We begin with a nanobody that sits against the ribosomal protein uL24, reaching it with all three of its CDR loops. The structures and binding effects are all predictions, made by evaluating modelled interfaces, and nothing has been measured. Residues are numbered sequentially along each chain, without an antibody numbering scheme.

The target: MSAGKRKFHIKAGDTVYVVAGKEKGKTGKVLRIDRDAEKAFVEKLNIIKRHSRPTQKNPGGGIIEKEAGIHVSNLMLYDSEGGKPAKVGYRIGEDGGKERYNKKTGKEI

The starting nanobody: QVQLQESGGGSVQPGGSLTLSCAASGYTFSLNPMGWFRQAPGKENEGVAAISSSGDRTTYADSVKGRFTISRDNAKDTVYLRMNSLKPEDTAIYYCASLDTISLRSDNVDYWGQGTQVTVSS

Predicted starting complex, target first:
Amino acid sequence: MSAGKRKFHIKAGDTVYVVAGKEKGKTGKVLRIDRDAEKAFVEKLNIIKRHSRPTQKNPGGGIIEKEAGIHVSNLMLYDSEGGKPAKVGYRIGEDGGKERYNKKTGKEI
Amino acid sequence: QVQLQESGGGSVQPGGSLTLSCAASGYTFSLNPMGWFRQAPGKENEGVAAISSSGDRTTYADSVKGRFTISRDNAKDTVYLRMNSLKPEDTAIYYCASLDTISLRSDNVDYWGQGTQVTVSS
Repeated sequence: MSAGKRKFHIKAGDTVYVVAGKEKGKTGKVLRIDRDAEKAFVEKLNIIKRHSRPTQKNPGGGIIEKEAGIHVSNLMLYDSEGGKPAKVGYRIGEDGGKERYNKKTGKEI
Repeated sequence: QVQLQESGGGSVQPGGSLTLSCAASGYTFSLNPMGWFRQAPGKENEGVAAISSSGDRTTYADSVKGRFTISRDNAKDTVYLRMNSLKPEDTAIYYCASLDTISLRSDNVDYWGQGTQVTVSS
């Protein structure tokens, strides 16, 4: 167990599938991960509204929409080719480094 | 025990419409692609439509493109086939299927439904 850093099955840039909660059954691209909260922010999912402060460009302020986090335990990697969540394995790649792969297809993720 | 229960079949005149439903239970429906297959009298089983687990991808047999629409509701564990502009050639037993991967191939089916009859005749 690595001290002081958590390892997650997903990372920024992955396409993920939501397995539970309000967004169950939907997919999207991971924008970023909040490791302390164990949440991923997934493009166009879990949208909330937030008041923006007045600025010179928008002096009245306004309502903006942005993604709220989805707990990583509710996310699976998505296999777009197979049309379903991927089962993920890890192996030593050709360069000797660790790589993620889809257990069903054998392809690197 | 996995169960796939079709409904909505029946008889219609050519040009008519029907919507088939398939309720799933006994497994995690939302993780699996779904499809519809059909078997006409004296013919082999053929894939009609398939949909990914999220619903973001669909595929159709050439014979039904533009007329049939597959959809799913993962909150209700249900998959649908909306059939418009029906022709006598669409007469068949229609089967709901749970798929290993999104595909119209019957050897890719993990679980079959019981089937529902659709008859298109004047």

In CDR1, Ser30 and Leu31 meet target Tyr17, and Pro33 rests on target Lys84. In CDR2, Ser52 lies against target Gly83, Ser53 hydrogen-bonds to Gly83 and Tyr17, Ser54 and Asp56 to Tyr78, and Arg57 to the backbone of Ser80 and Glu81. In CDR3, Asp100 forms salt bridges with target Lys84 and Lys104, while Thr101 and Ile102 cover Gly82. Each step alters the best design so far, the incumbent.

Following P33V+S53N+T101Y, predicted binding is reduced. The changes touch all three loops, at residues that met target Lys84, Tyr17, Gly83 and Gly82. The variant has no reliable pose, so we cannot single out a cause.

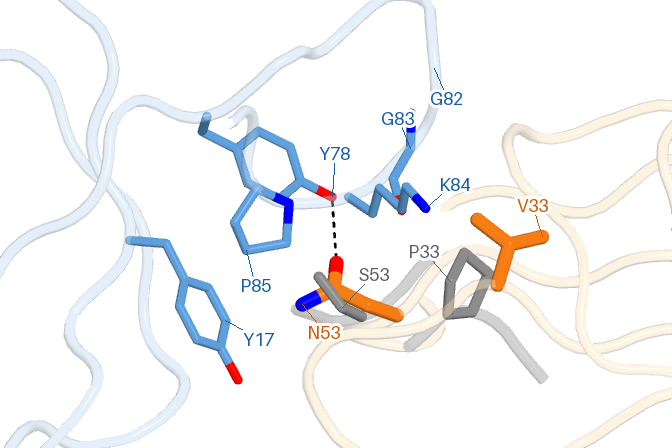
S53N and P33V near target Tyr17, Gly83 and Lys84, with old side chains gray, new ones orange and target residues blue. The close-ups each come from a single predicted structure, whose polar contacts are dashed; the text follows the consensus of the predictions, so the two can differ.

S52L is a large loss for predicted binding, and the pose becomes uncertain. Ser52 lies directly on target Gly83. A glycine lets a partner come very close, and leucine probably needs more room than that leaves.

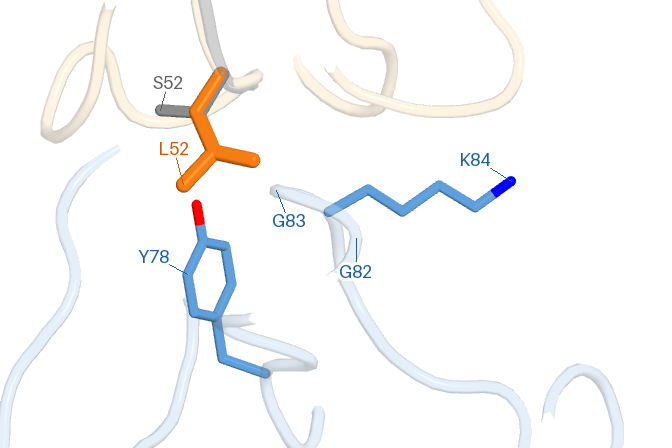
S52L, laid onto the earlier pose, by target Gly82 and Gly83.

Next we assess S53N+S54T+I102L, which is predicted to bind more strongly than the incumbent. Asn53 keeps the backbone bond to target Gly83, gives up serine's other contacts and, with its longer amide side chain, hydrogen-bonds to Tyr78. Thr54 stays on Tyr17 but no longer bonds to Tyr78, and Leu102 holds Gly82 as isoleucine did. Binder Ser30, Asp56 and Arg57 each lose a hydrogen bond, so the contacts alone do not explain the gain. All three changes carry forward.

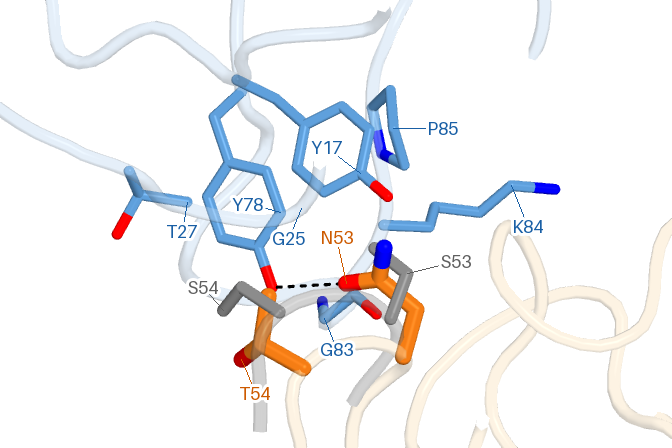
S53N and S54T among target Tyr17, Tyr78 and Gly83.

With P33V+N53F+T54S, the binder is expected to grip the target far worse, and no clear pose emerges. Phenylalanine cannot make Asn53's side-chain hydrogen bond to target Tyr78, a plausible cost, though the residues against Lys84 and Tyr17 change too.

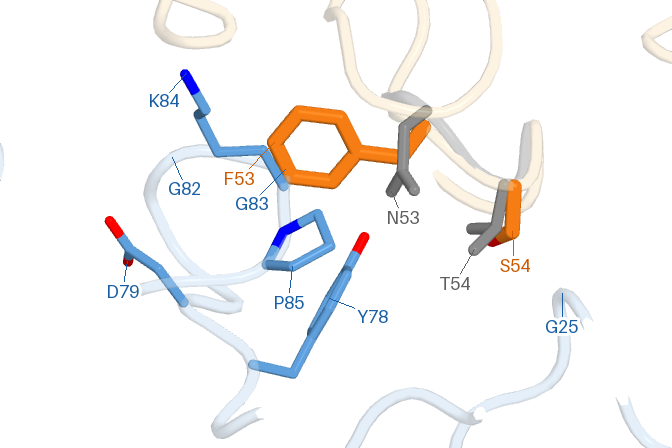
N53F and T54S, overlaid on the earlier pose, near target Tyr78 and Gly83.

In terms of predicted binding, S30F+N32R+D100N is a long way back from the incumbent. Ser30 and Asn32 only grazed the target, but Asp100 paired with its Lys84 and Lys104. Removing that negative charge while adding an arginine near Lys84 probably suits this positive patch poorly, although we have no dependable pose to check.

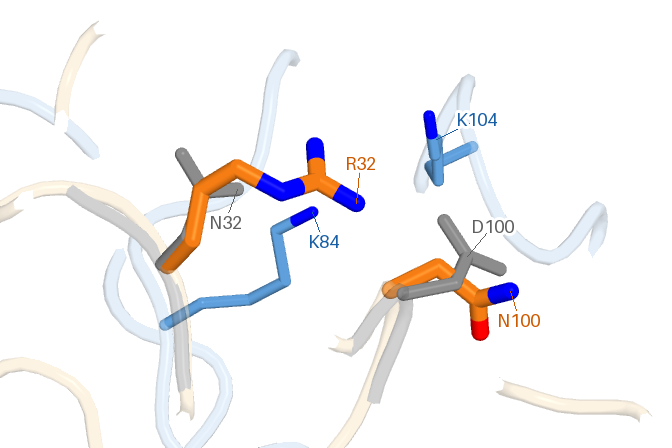
D100N and N32R, placed on the earlier pose, by target Lys84 and Lys104.

The verdict on N53W+R57I+T101N is a major predicted setback. Tryptophan puts bulk where Asn53 bonded to target Tyr78, isoleucine cannot supply Arg57's side-chain bond to the Ser80 backbone, and Thr101's light touch on Gly82 is altered. The model cannot place this variant with confidence.

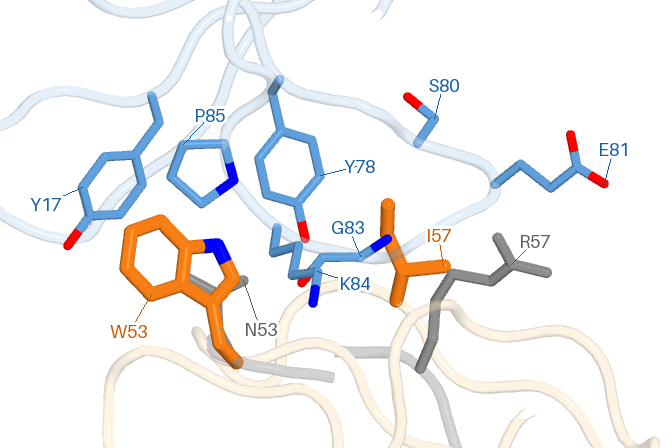
N53W and R57I near target Tyr78, Ser80 and Glu81.

Following P33V+N53W+T101S, computed binding is sharply reduced, again without a settled pose. The changes facing target Lys84 and Gly82 are modest in size, so crowding by Trp53 is the natural suspect, though it is not tested alone.

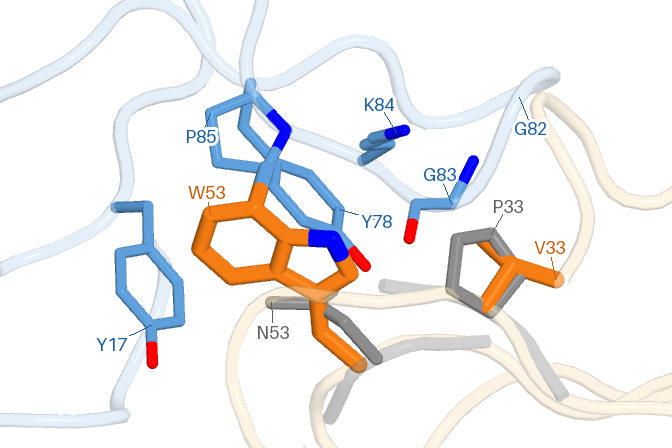
N53W and P33V near target Tyr78, Gly83 and Lys84.

T101Y is a heavy loss for predicted binding. Thr101 only brushed target Gly82, and tyrosine offers more surface, yet no convincing pose results. Perhaps the loop as it stands cannot accommodate the ring.

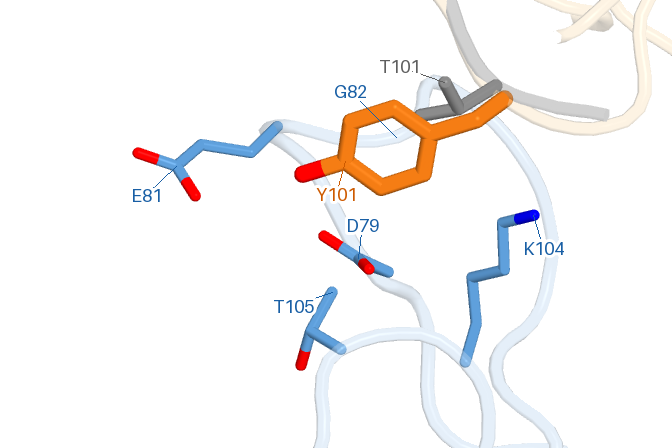
T101Y beside target Glu81, Gly82, Lys104 and Thr105.

We turn to L31Q+N53W+L102S, which is modelled as binding far less strongly than the incumbent. Leucines that covered target Tyr17 and Gly82 become polar, and position 53 is bulky again. Any of these could account for the lack of a clear pose.

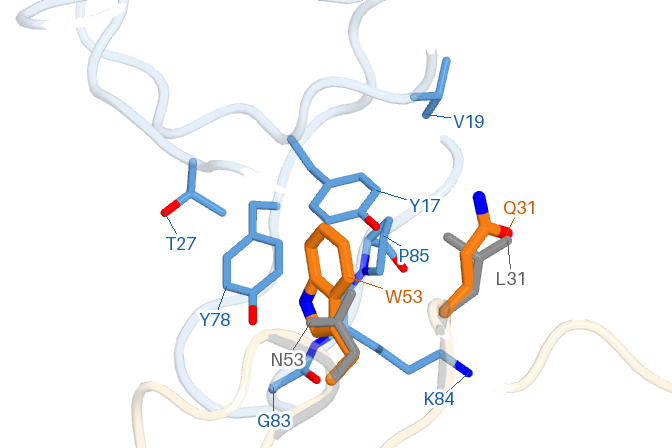
N53W and L31Q, set on the earlier pose, near target Tyr17 and Tyr78.

With P33V+R57T+T101S, the predicted grip is about the same. Val33 touches target Gly83 as well as Lys84, and Ser101 settles on Gly82. The short Thr57 loses arginine's hold on Ser80, and binder Asp100 loses its backbone bond to Lys84. Gains and losses may cancel, and the incumbent stays.

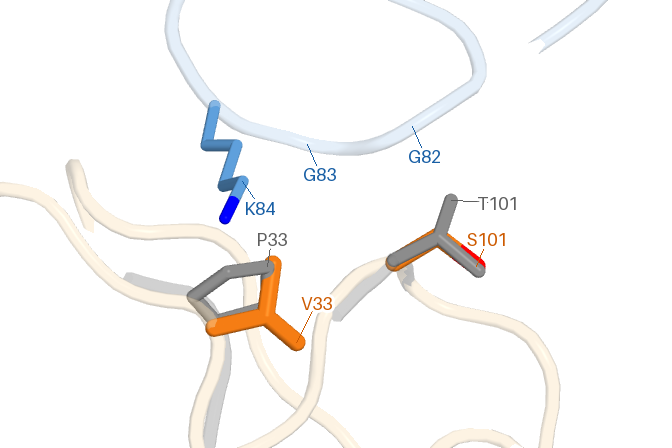
P33V and T101S against target Gly82, Gly83 and Lys84.

For predicted binding, T101Y+S103G+N108D is an improvement over the incumbent. Tyr101 now spreads across target Glu81, Gly82, Lys104 and Thr105. Asp108 forms a salt bridge with Lys104, where asparagine had no lasting contact. Position 103 stays off the target, but glycine may let the loop bend. Since T101Y alone fared badly, the ring seems to need one or both companions. We keep all three.

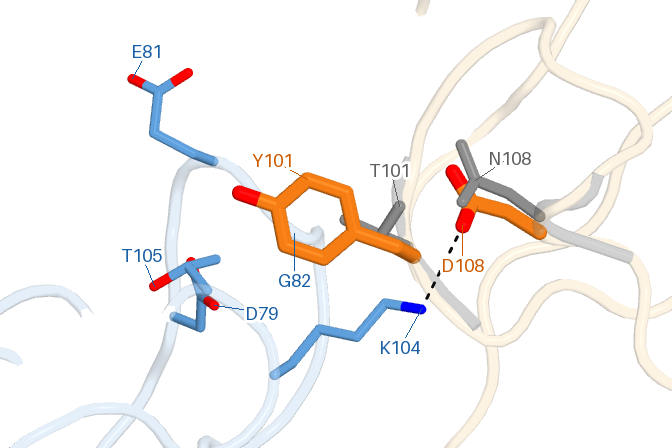
T101Y and N108D with target Glu81, Gly82, Lys104 and Thr105.

S30T comes out as a neutral change in the prediction. Threonine skims target Tyr17 just as serine did, so its extra methyl group seems to find little to do. Ser30 stays.

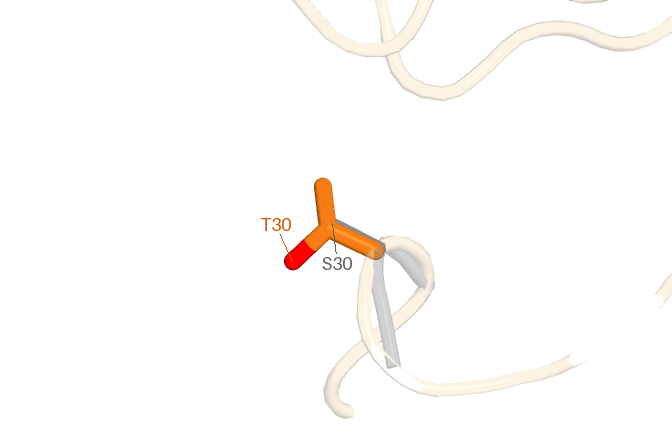
S30T, with no target residue near enough to be drawn.

Following N53F+T54S+Y101S, predicted binding falls steeply and the pose is unresolved. The variant gives up both Asn53's amide, which bonded to target Tyr78, and Tyr101's broad ring, and it trims the side chain on Tyr17. We cannot separate these costs.

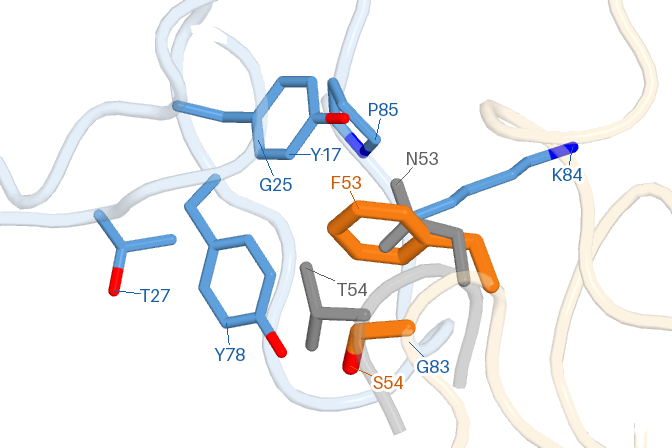
N53F and T54S near target Tyr17, Tyr78 and Gly83.

P33V is a gain for predicted binding. Proline touched only target Lys84, while branched valine also reaches Gly83. Its neighbours adjust: binder Asn32 hydrogen-bonds to Lys84, Asn53 leans on that lysine, and Arg57 regains the Glu81 backbone. A few contacts go, including Asp100's salt bridge to Lys84. Here the change stands alone, so valine earns the credit in this background and joins the incumbent.

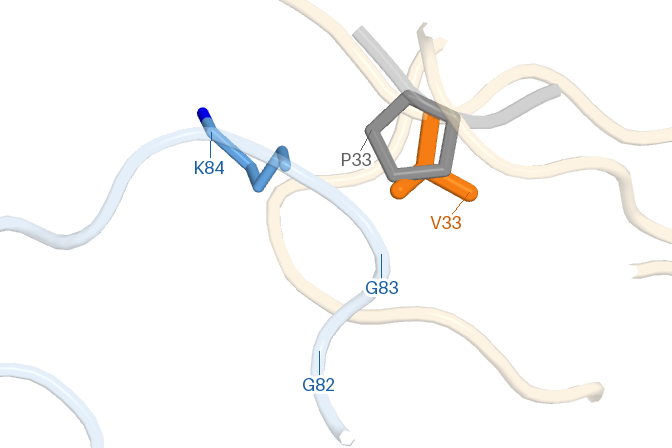
P33V against target Gly82, Gly83 and Lys84.

Now consider V33P+N53S+Y101T, which is predicted to bind much less strongly than the incumbent. Restoring these starting residues removes the side chains that reached target Gly83, Tyr78 and the patch around Lys104, and leaves no trustworthy pose. Residues that served at the start may no longer fit once their neighbours have changed.

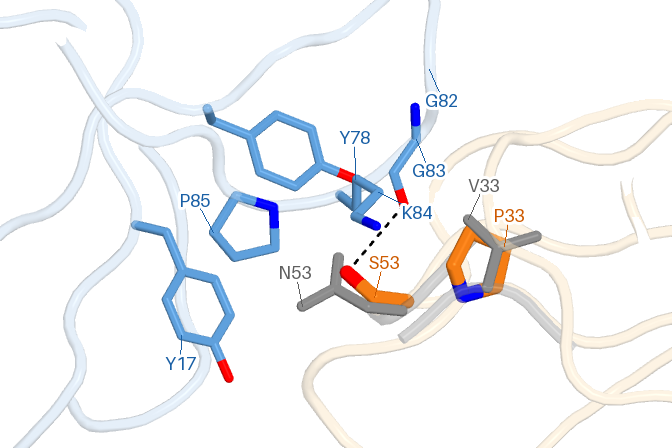
N53S and V33P near target Tyr78, Gly83 and Lys84.

With N32W+D56W+Y101G, the binder's expected grip is much worse. Asp56 had no stable contact, but Asn32 bonded to target Lys84, and glycine erases Tyr101's whole side chain. Lost contacts or added bulk could explain why the model finds no firm placement.

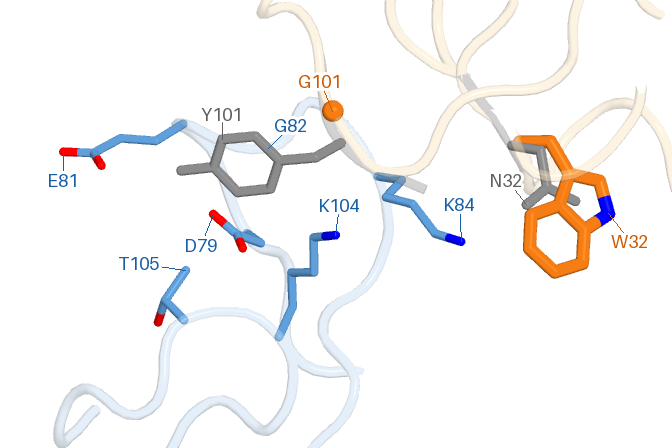
Y101G and N32W, superposed on the earlier pose, near target Gly82, Lys84 and Lys104.

In terms of predicted binding, L31V+Y101L+L102Y falls far behind the incumbent. Valine shortens the reach to target Tyr17, and the CDR3 ring moves from its broad patch to the position backbone-bonded to Gly82. All three sites keep nonpolar surface, so shape probably matters, though the pose is too uncertain to show how.

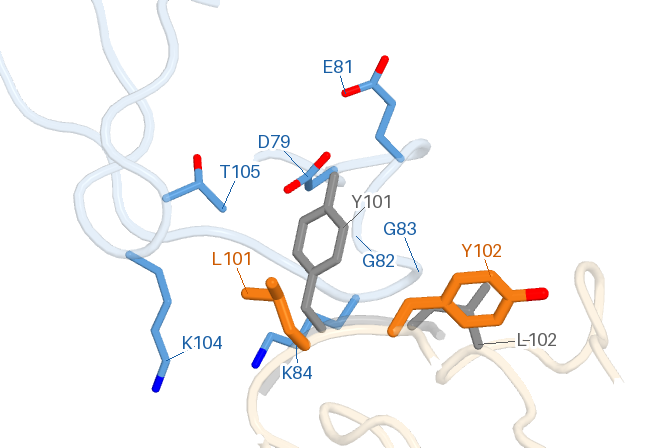
Y101L and L102Y by target Glu81, Gly82 and Lys104.

The best design therefore carries P33V+S53N+S54T+T101Y+I102L+S103G+N108D. It is predicted to bind far better than the start, with moderate confidence in its modelled interface.

Its sequence: QVQLQESGGGSVQPGGSLTLSCAASGYTFSLNVMGWFRQAPGKENEGVAAISNTGDRTTYADSVKGRFTISRDNAKDTVYLRMNSLKPEDTAIYYCASLDYLGLRSDDVDYWGQGTQVTVSS

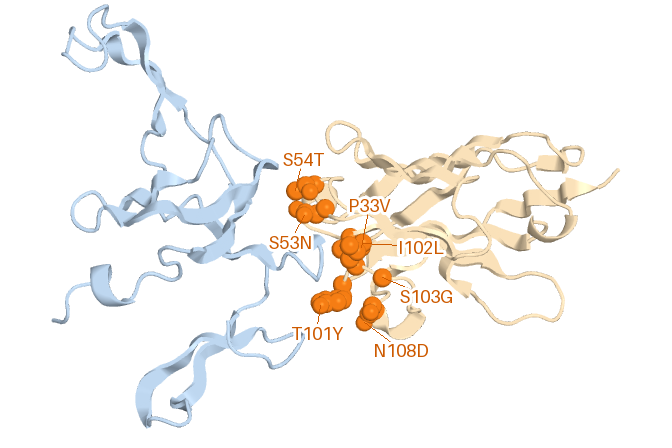
The whole final complex, with the target pale blue, the binder pale orange and side chains that differ from the start as orange spheres.

So what does this target want? The predictions favor a close fit around its Gly82, Gly83 and Lys84, with a small serine at binder position 52, valine at 33, and backbone hydrogen bonds from 53 and 102. Asn53 bonds to target Tyr78, Asn32 to Lys84 and Arg57 to the Ser80 and Glu81 backbone, while Leu31 and Thr54 cover Tyr17. In CDR3 they favor leucine at 102, acidic residues at 100 and 108 facing target Lys104, and tyrosine at 101 when Gly103 and Asp108 accompany it.

They argue against leucine at 52 and against introducing Tyr101 by itself. Aromatic residues at 53, loss of the charge at 100 and removal of the established Tyr101 also look unfavorable, although each is seen only alongside other changes.